# Antibody Fv designs against the biofilm development protein YmgB/AriR

Target, YmgB/AriR from Cyanobacteriota: MVSAAERQSSPALTGLIEQVIAAGQMNRSEHIQLTSAILADHSISDEERRRINRVLDYIQIGRLRLVD

Starting Fv, numbered sequentially along each chain: VH: QVQLVQSGGEVKKPGASVKVSCKASGYDLTYSVMSWVRQAPGQGLEWMGWIIPNTNLKNYEQKFQGRVTMTTDTSTGTAYMELRSLTSDDTAVYYCARLENHFLSGNVFLIMDVWGQGTTVTVSS VL: DIQLTQSPDSLAVSLGERATINCKSSQSLLYSAAQKNPLAWYQQKPGQPPKLLIYWASTLASGVPDRFSGSGSGTDFTLTISSLQAEDVAVYYCQQFYQKPYTFGGGTKVDIK

Predicted structure:
């Protein structure tokens, strides 16, 4: 089993994505966490990557607000 | 204001190690990527690698693999770069630089937006 | 690895005149999915760290005077200073952030003629 630190981590990312969707907005801290997860590609599944990409794309099409 | 303040200059002998610190202020170190770049006297800039705080994920340029260790102490907001087995070719100014994450069409790009003042490391016999 | 070649190595320009610096990449930097080029320009004055001027080839960084501009796509990029000021005397570097390892051009020294 990969340690919680190394996984950083599917439950935390899932919770973060759900929190952003429920709130209808994303702050800078959340944006940095999600984009850093893409940079650490080896630690996320293809499904997680697609969900993160979709959430980040929502900002560009106006479905989510990027707030400070 | 966002600032990166580095430790003071050092003089080292060949074979020694150096550890340079970079204190971040005005932002949370854990929400950005930190990179290190060096510049030998009279020469251009050379990227050394980056570290994502809190994830223990690192990427080192190939020529530094095995000699460099990048770490962070999130409780103090400080990043460190240690370079071992120094030679005279390692004489340079060492910079830390914050990387801003830019998401674009399924990919993340890293832009060095804030730089530390630099730390001069001189390696002489 | 992507190599960046700058030209000229140095130039001298009269105050108020236009300075033009070129950067050529060994391979295309065009990120076609977004039609953007991951190329940055930095200014470095003696004894100081580099300062970001331009990113995405043509986007001016915050606080940078509008006499600075960037252009180009693919393999050929240009930094232009439309009216050189005394404080613009520096070495200028291009840098690609398309793929690791991130690499810099060799630099162009700009002086007043």
């Amino acid at each position: 089993m990969v340690s919680a630190a190394e996984r950083q981590s599917s439950p935390a990312l899932t919770g973060l994505i759900e929190q952003v969707i429920a709130a209808g907005q994303m702050n800078r801290s959340e944006h940095i966490q999600l984009t850093s997860a893409i940079l650490a590609d080896h630690s996320i599944s293809d499904e997680e990557r697609r969900r993160i990409n979709r959430v980040l794309d929502y900002i560009q099409i106006g479905r989510l607000r990027l707030v400070d | 204001q966002v600032q990166l303040v580095q430790s003071g200059g050092e003089v080292k002998k060949p074979g020694a190690s150096v550890k340079v610190s970079c204190k971040a202020s005005g932002y949370d170190l854990t929400y950005s990527v930190m990179s290190w770049v060096r510049q030998a006297p009279g020469q251009g800039l050379e990227w050394m690698g980056w570290i994502i705080p809190n994830t223990n994920l690192k990427n080192y340029e190939q020529k530094f693999q095995g000699r460099v260790t990048m770490t962070t102490d999130t409780s103090t907001g400080t990043a460190y770069m240690e370079l071992r087995s120094l030679t005279s070719d390692d004489t340079a100014v060492y910079y830390c630089a914050r990387l801003e994450n830019h998401f674009l069409s399924g990919n993340v790009f890293l832009i060095m937006d804030v730089w530390g003042q630099g730390t001069t490391v001189t390696v002489s016999s | 690895d992507i190599q960046l070649t700058q030209s000229p190595d140095s130039l001298a320009v009269s105050l108020g005149e236009r300075a033009t610096i070129n950067c050529k990449s060994s391979q295309s930097l065009l990120y076609s999915a977004a039609q953007k080029n991951p190329l940055a320009w930095y200014q470095q004055k003696p004894g100081q760290p580099p300062k970001l001027l331009i990113y995405w080839a043509s986007t001016l960084a915050s606080g940078v005077p509008d006499r600075f501009s960037g252009s180009g796509s693919g393999t050929d990029f240009t930094l232009t200073i439309s009216s050189l000021q005394a404080e613009d005397v520096a070495v200028y570097y291009c840098q690609q952030f398309y793929q690791k390892p991130y690499t810099f051009g060799g630099g162009t020294k700009v002086d007043i003629k």

All structures and outcomes here come from computational prediction, and none was measured in an assay.

## Design 1

VH S32->E + F103->L changed a CDR-H1 serine that grazed target I32 and a CDR-H3 ring that lay against target N53 and L56. The calculation strongly disfavored the pair. No reliable pose emerged, so either the added charge or the lost ring could have been responsible.

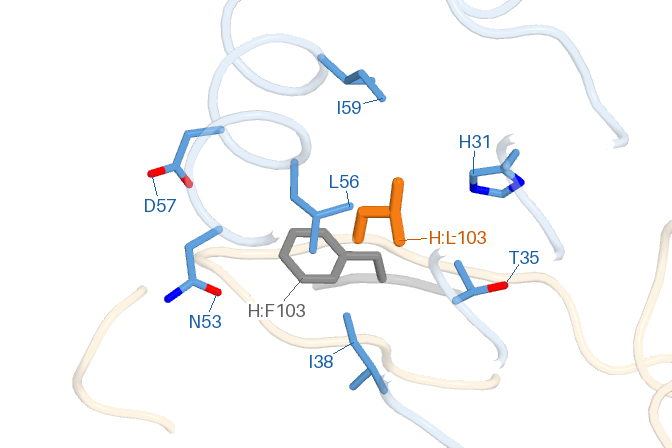
VH F103->L near target I38, N53, L56 and D57, with the old side chain gray, the new one orange and target residues blue. Here and below, any dashes link polar atoms that lie close in one sampled model; only those that persist from model to model count as bonds in the text.

## Design 2

VH V33->Y + L57->V replaced a CDR-H1 valine just touching target L39 and a CDR-H2 leucine resting on target A40. Predicted binding was essentially unchanged. The tyrosine packed against target I32 and L39 and hydrogen-bonded to S36, while the shorter valine made no steady contact, so the effects may have cancelled.

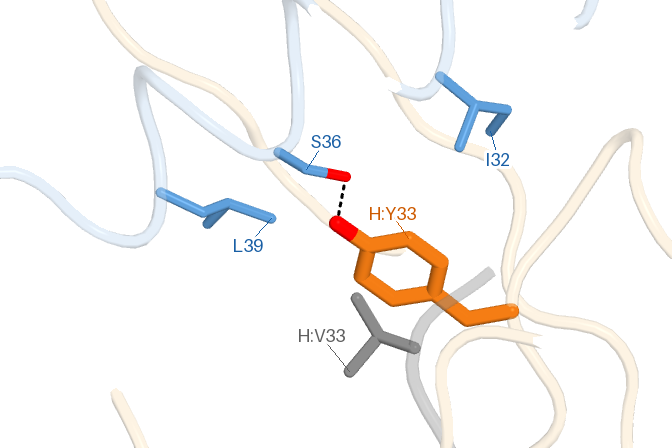
VH V33->Y with target I32, S36 and L39.

## Design 3

VH S32->N + L110->Y altered the serine beside target I32 and a CDR-H3 leucine packed on target L39. A large loss was predicted. The complex could not be modelled confidently, leaving the two contributions unresolved.

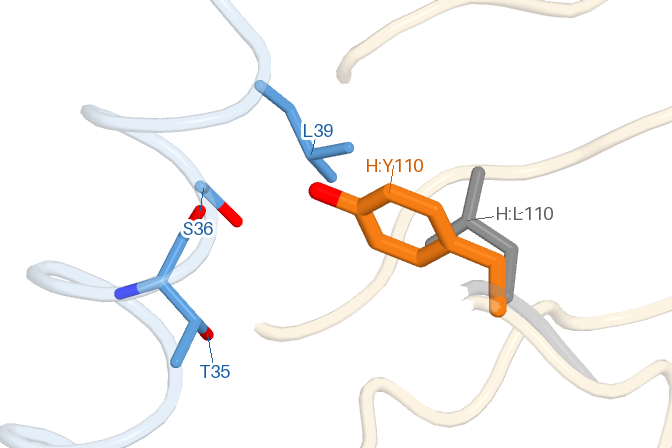
VH L110->Y, laid onto the template's pose, with target T35, S36 and L39.

## Design 4

VH S32->T + I52->L involved the same serine and a CDR-H2 isoleucine lying on target S36. The calculation had no real preference. Both conservative replacements kept their contacts, while VH Y31 traded packing on target S29 for a backbone hydrogen bond to S36.

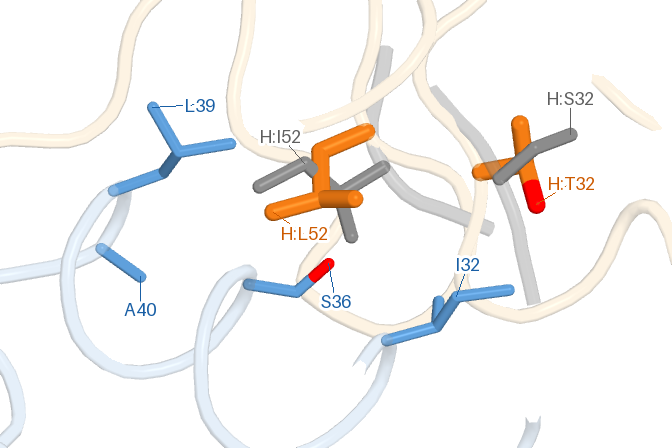
VH I52->L and S32->T with target I32, S36, L39 and A40.

## Design 5

VH N54->Q lengthened a CDR-H2 residue that had no consistent target contact. The predicted effect was neutral, and the template was kept. In a shifted pose, the glutamine hydrogen-bonded to target S29 and packed on S29 and I32. VH W50 also reached target L39, and VH T55 bonded to target S36. These extra contacts did not explain the flat result.

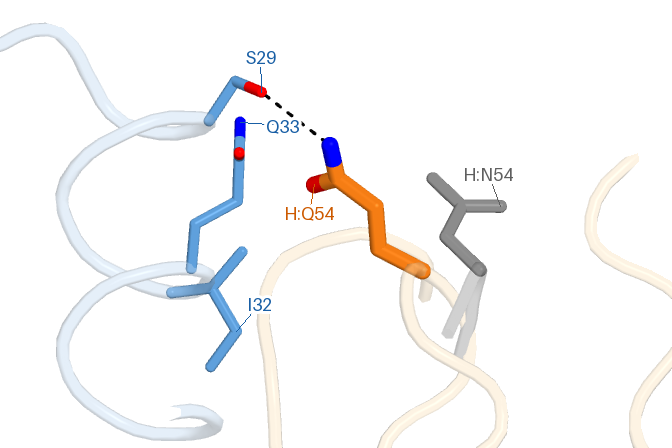
VH N54->Q with target S29, I32 and Q33, the old binder laid onto the new pose.

## Design 6

VH F103->Y added a hydroxyl to the ring that packed on target N53 and L56. It was predicted to strengthen binding, and this design became the template. The tyrosine kept those contacts, extended to target I38, D57 and Q60, and hydrogen-bonded to D57 and the backbone of N53. The VH S105 backbone also gained a bond to target Q60. This site mixes hydrocarbon with hydrogen-bond partners, which probably suited a ring with a polar tip.

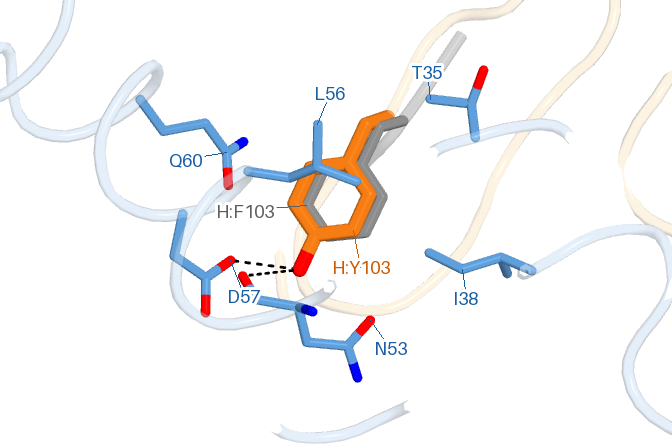
VH F103->Y with target I38, N53, L56, D57 and Q60.

## Design 7

VH T55->I replaced a CDR-H2 threonine that had no stable hold on the target. Neither gain nor loss was predicted. The isoleucine only brushed target S36, probably burying too little surface to matter.

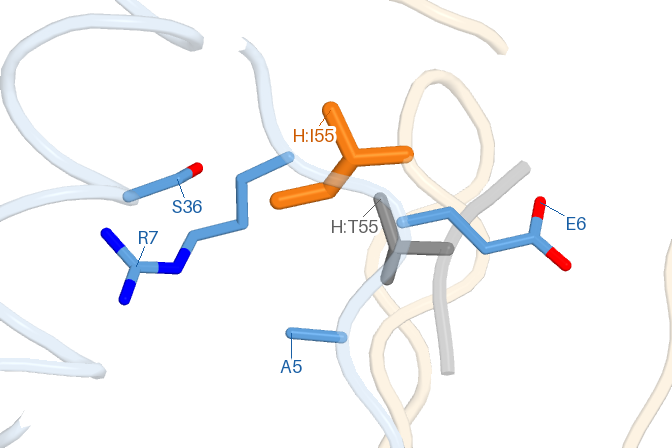
VH T55->I with target A5, E6, R7 and S36.

## Design 8

VH L110->F exchanged the leucine on target L39 for an aromatic ring. This was predicted to weaken binding sharply. The phenylalanine still packed on L39, but the bond from the VH S105 backbone to target Q60 disappeared. The larger, flatter side chain may have disturbed the seating of CDR-H3, and hydrophobicity alone was apparently not enough here.

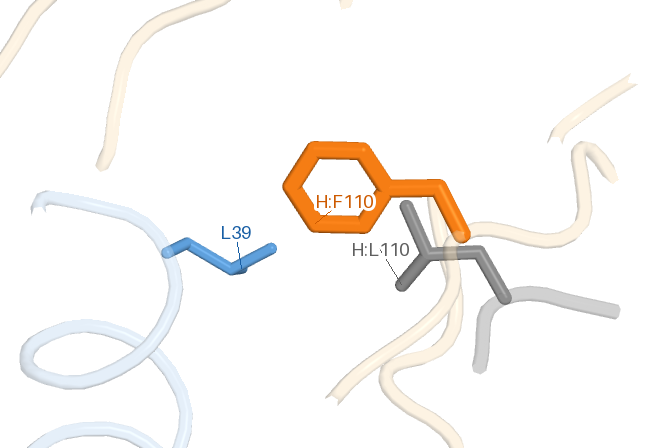
VH L110->F with target L39.

## Design 9

VH N101->G + Y103->W changed two CDR-H3 residues. The asparagine had packed on target I32 and T35 and hydrogen-bonded to T35, while the tyrosine had bonded to target N53 and D57. The predicted effect was strongly negative. With no dependable pose to inspect, a more flexible loop and a bulkier ring lacking the hydroxyl were both plausible causes.

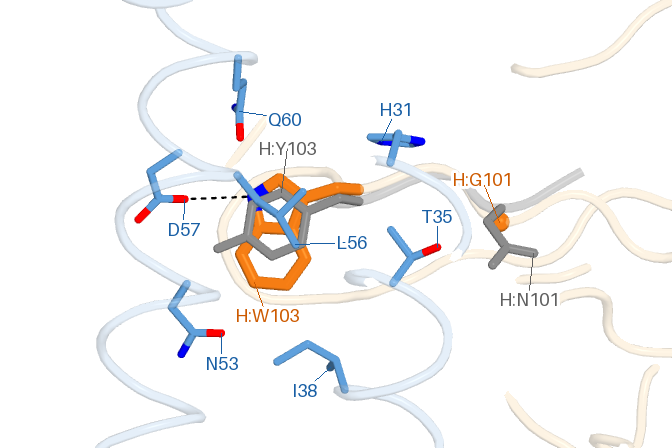
VH Y103->W and N101->G with target T35, I38, N53, L56 and D57.

## Design 10

VH T30->N + L57->F altered a CDR-H1 threonine that skimmed target I32 and the leucine on target A40. Predicted binding stayed about level. Each replacement kept the same contact, suggesting that there was room for a ring beside A40 but little to gain from it.

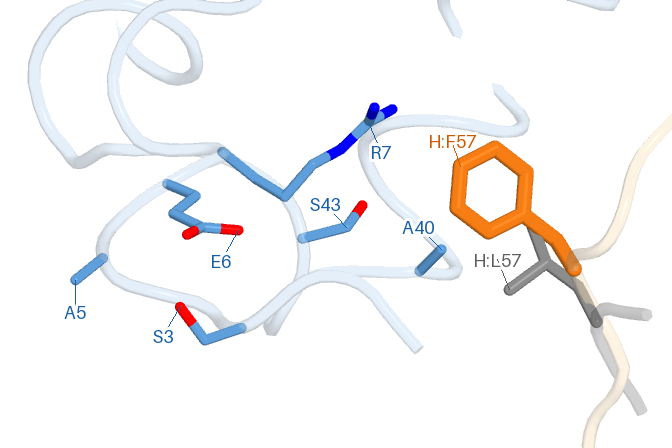
VH L57->F with target A5, E6, A40 and S43.

## Design 11

VH L57->G + L110->F replaced the leucines on target A40 and L39, respectively. The pair was heavily disfavored by the calculation. Glycine lost the A40 contact, phenylalanine stayed on L39, and the VH G106 backbone no longer bonded to target R49. Since VH L110->F alone had produced a large predicted loss, the glycine need not have contributed.

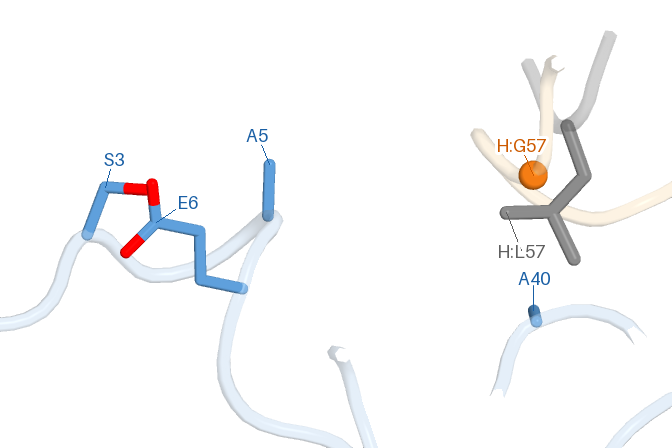
VH L57->G with target S3, A5, E6 and A40.

## Design 12

VH Y103->K + S105->Q replaced the tyrosine bonded to target N53 and D57 and the serine whose backbone bonded to target Q60. They were predicted to impair binding severely, and the pose was uncertain. Lysine might in principle pair with target D57, but it lacks the ring's broad packing face. The glutamine's share could not be separated.

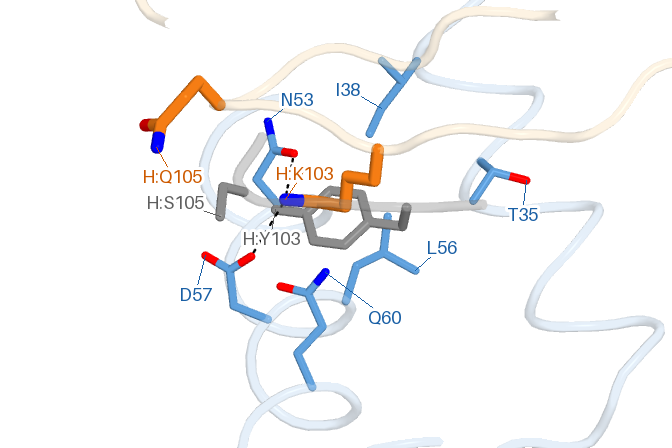
VH Y103->K and S105->Q with target N53, L56, D57 and Q60.

## Design 13

VH N101->H + L110->F put rings in place of the asparagine on target I32 and T35 and the leucine on target L39. The result was a steep predicted loss, with no trustworthy pose. The phenylalanine could have accounted for it, so little was learned about histidine.

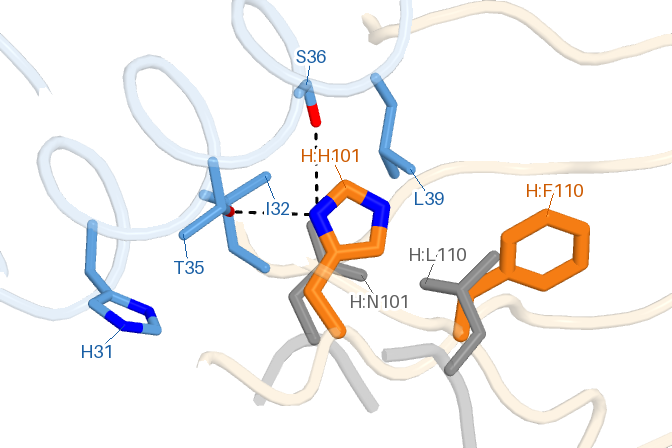
VH N101->H and L110->F with target I32, T35 and L39.

## Design 14

VH L57->K + V108->S changed the leucine on target A40 and a CDR-H3 valine nestled against target T35, I38 and L39. Predicted binding weakened greatly, and the model found no convincing arrangement. Putting polar groups against this largely nonpolar patch was a likely cause, though neither substitution was tested alone.

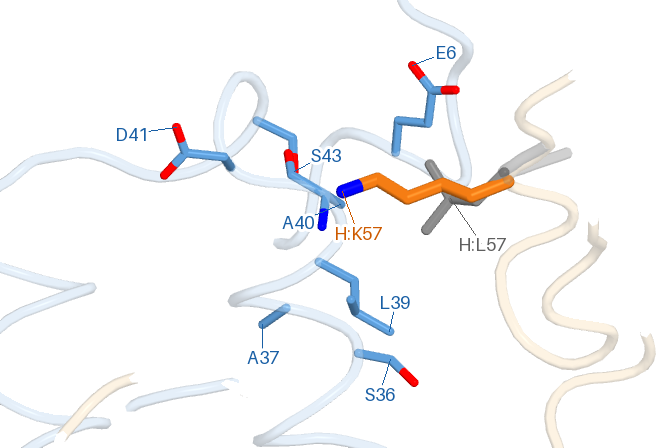
VH L57->K, laid onto the template's pose, with target L39, A40 and D41.

## Design 15

VH L104->I + L110->H altered two CDR-H3 leucines, the first scarcely reaching target Q60 and the second packed on target L39. The calculation came out strongly against them. Both contacts persisted and so offered no explanation. Given design 8, a poorly fitting ring at VH 110 was the likelier cause.

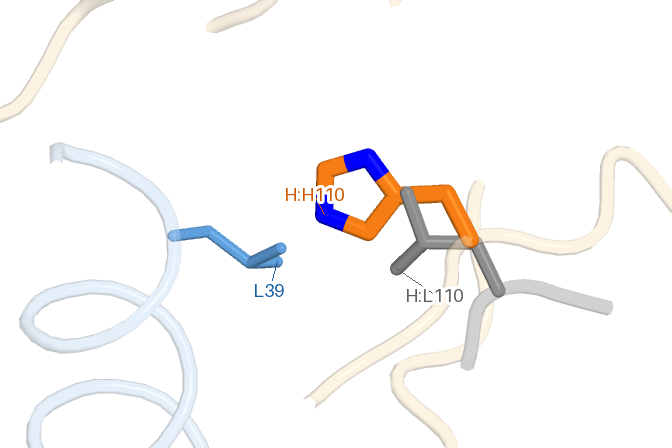
VH L110->H with target L39.

## Design 16

VH S32->M + N56->T changed the serine near target I32 and a CDR-H2 asparagine with no lasting contact. The prediction hardly moved. Methionine still only grazed I32 and threonine found no partner, suggesting that both sat at the margin of the interface.

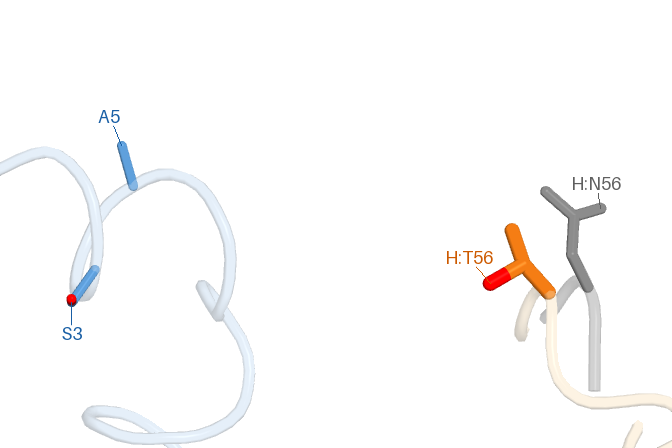
VH N56->T with target S3 and A5.

## Design 17

VH N54->L + N101->P replaced one asparagine without a steady contact and another that packed on target I32 and T35 and bonded to T35. The pair was predicted to improve binding and was carried forward as the template.

The leucine packed on target I32 and Q33, while the proline stayed against T35 without the hydrogen bond. VH W50 gained packing on target L39, VH I52 reached target I32, and VH T55 bonded to target S36. Better nonpolar coverage and a stiffer CDR-H3 may both have helped, but neither substitution was isolated.

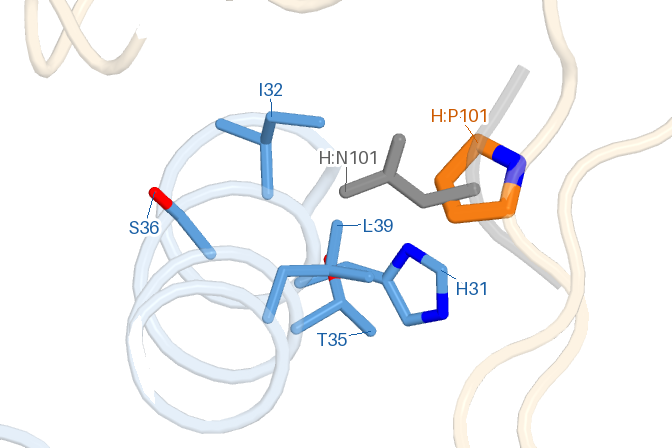
VH N101->P with target H31, I32, T35, S36 and L39.

## Design 18

VH L54->A + L110->Y shortened the leucine on target I32 and Q33 and enlarged the one on target L39. A major loss was predicted, and no pose could be assigned with confidence. This matched the other designs with a ring at VH 110, although reduced packing at VH 54 may have added to it.

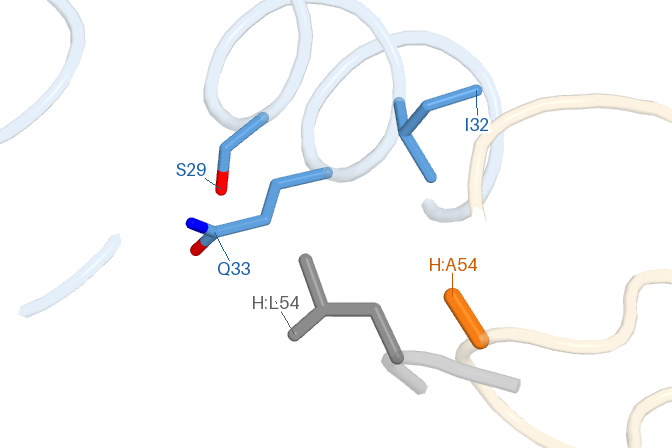
VH L54->A with target S29, I32 and Q33.

## The resulting Fv and what the target favors

Design 17 was the best overall, combining VH N54->L, N101->P and F103->Y with an unchanged VL. Its interface was modelled confidently, and its predicted gain over the start was large.

Final sequence: VH: QVQLVQSGGEVKKPGASVKVSCKASGYDLTYSVMSWVRQAPGQGLEWMGWIIPLTNLKNYEQKFQGRVTMTTDTSTGTAYMELRSLTSDDTAVYYCARLEPHYLSGNVFLIMDVWGQGTTVTVSS VL: DIQLTQSPDSLAVSLGERATINCKSSQSLLYSAAQKNPLAWYQQKPGQPPKLLIYWASTLASGVPDRFSGSGSGTDFTLTISSLQAEDVAVYYCQQFYQKPYTFGGGTKVDIK

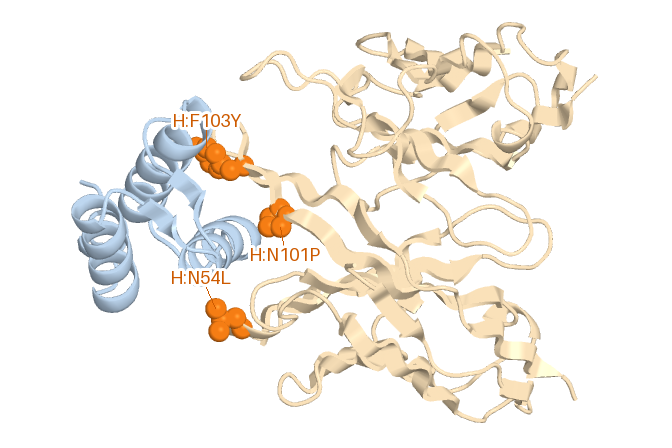
The whole final complex, with the target pale blue, the binder pale orange and side chains that differ from the start as orange spheres.

The predictions favored a binder that covered the target's helical surface with VH, combining snug nonpolar packing with a rim of hydrogen bonds. Tyrosine at VH 103 gave the clearest single gain, lying against target I38 and L56 while bonding to N53 and D57. Aliphatic VH V108 and L110 covered the patch around target L39, supported by VH W50 and L57. Leucine at VH 54, against target I32 and Q33, and proline at VH 101, against target T35, were favored as a pair.

Around this core, VH Y31 bonded through its backbone to target R28, with which VH E100 formed a salt bridge. VH T55, S105 and G106 hydrogen-bonded to target S36, Q60 and R49, respectively. VH 30, 32, 55, 56 and 57 each accepted some substitution without predicted benefit.

Above all, the calculations argued against a ring at VH 110, since every design carrying one suffered a large predicted loss. More tentatively, because these changes came only in pairs, they discouraged leucine, tryptophan or lysine at VH 103 and a small polar residue at VH 108.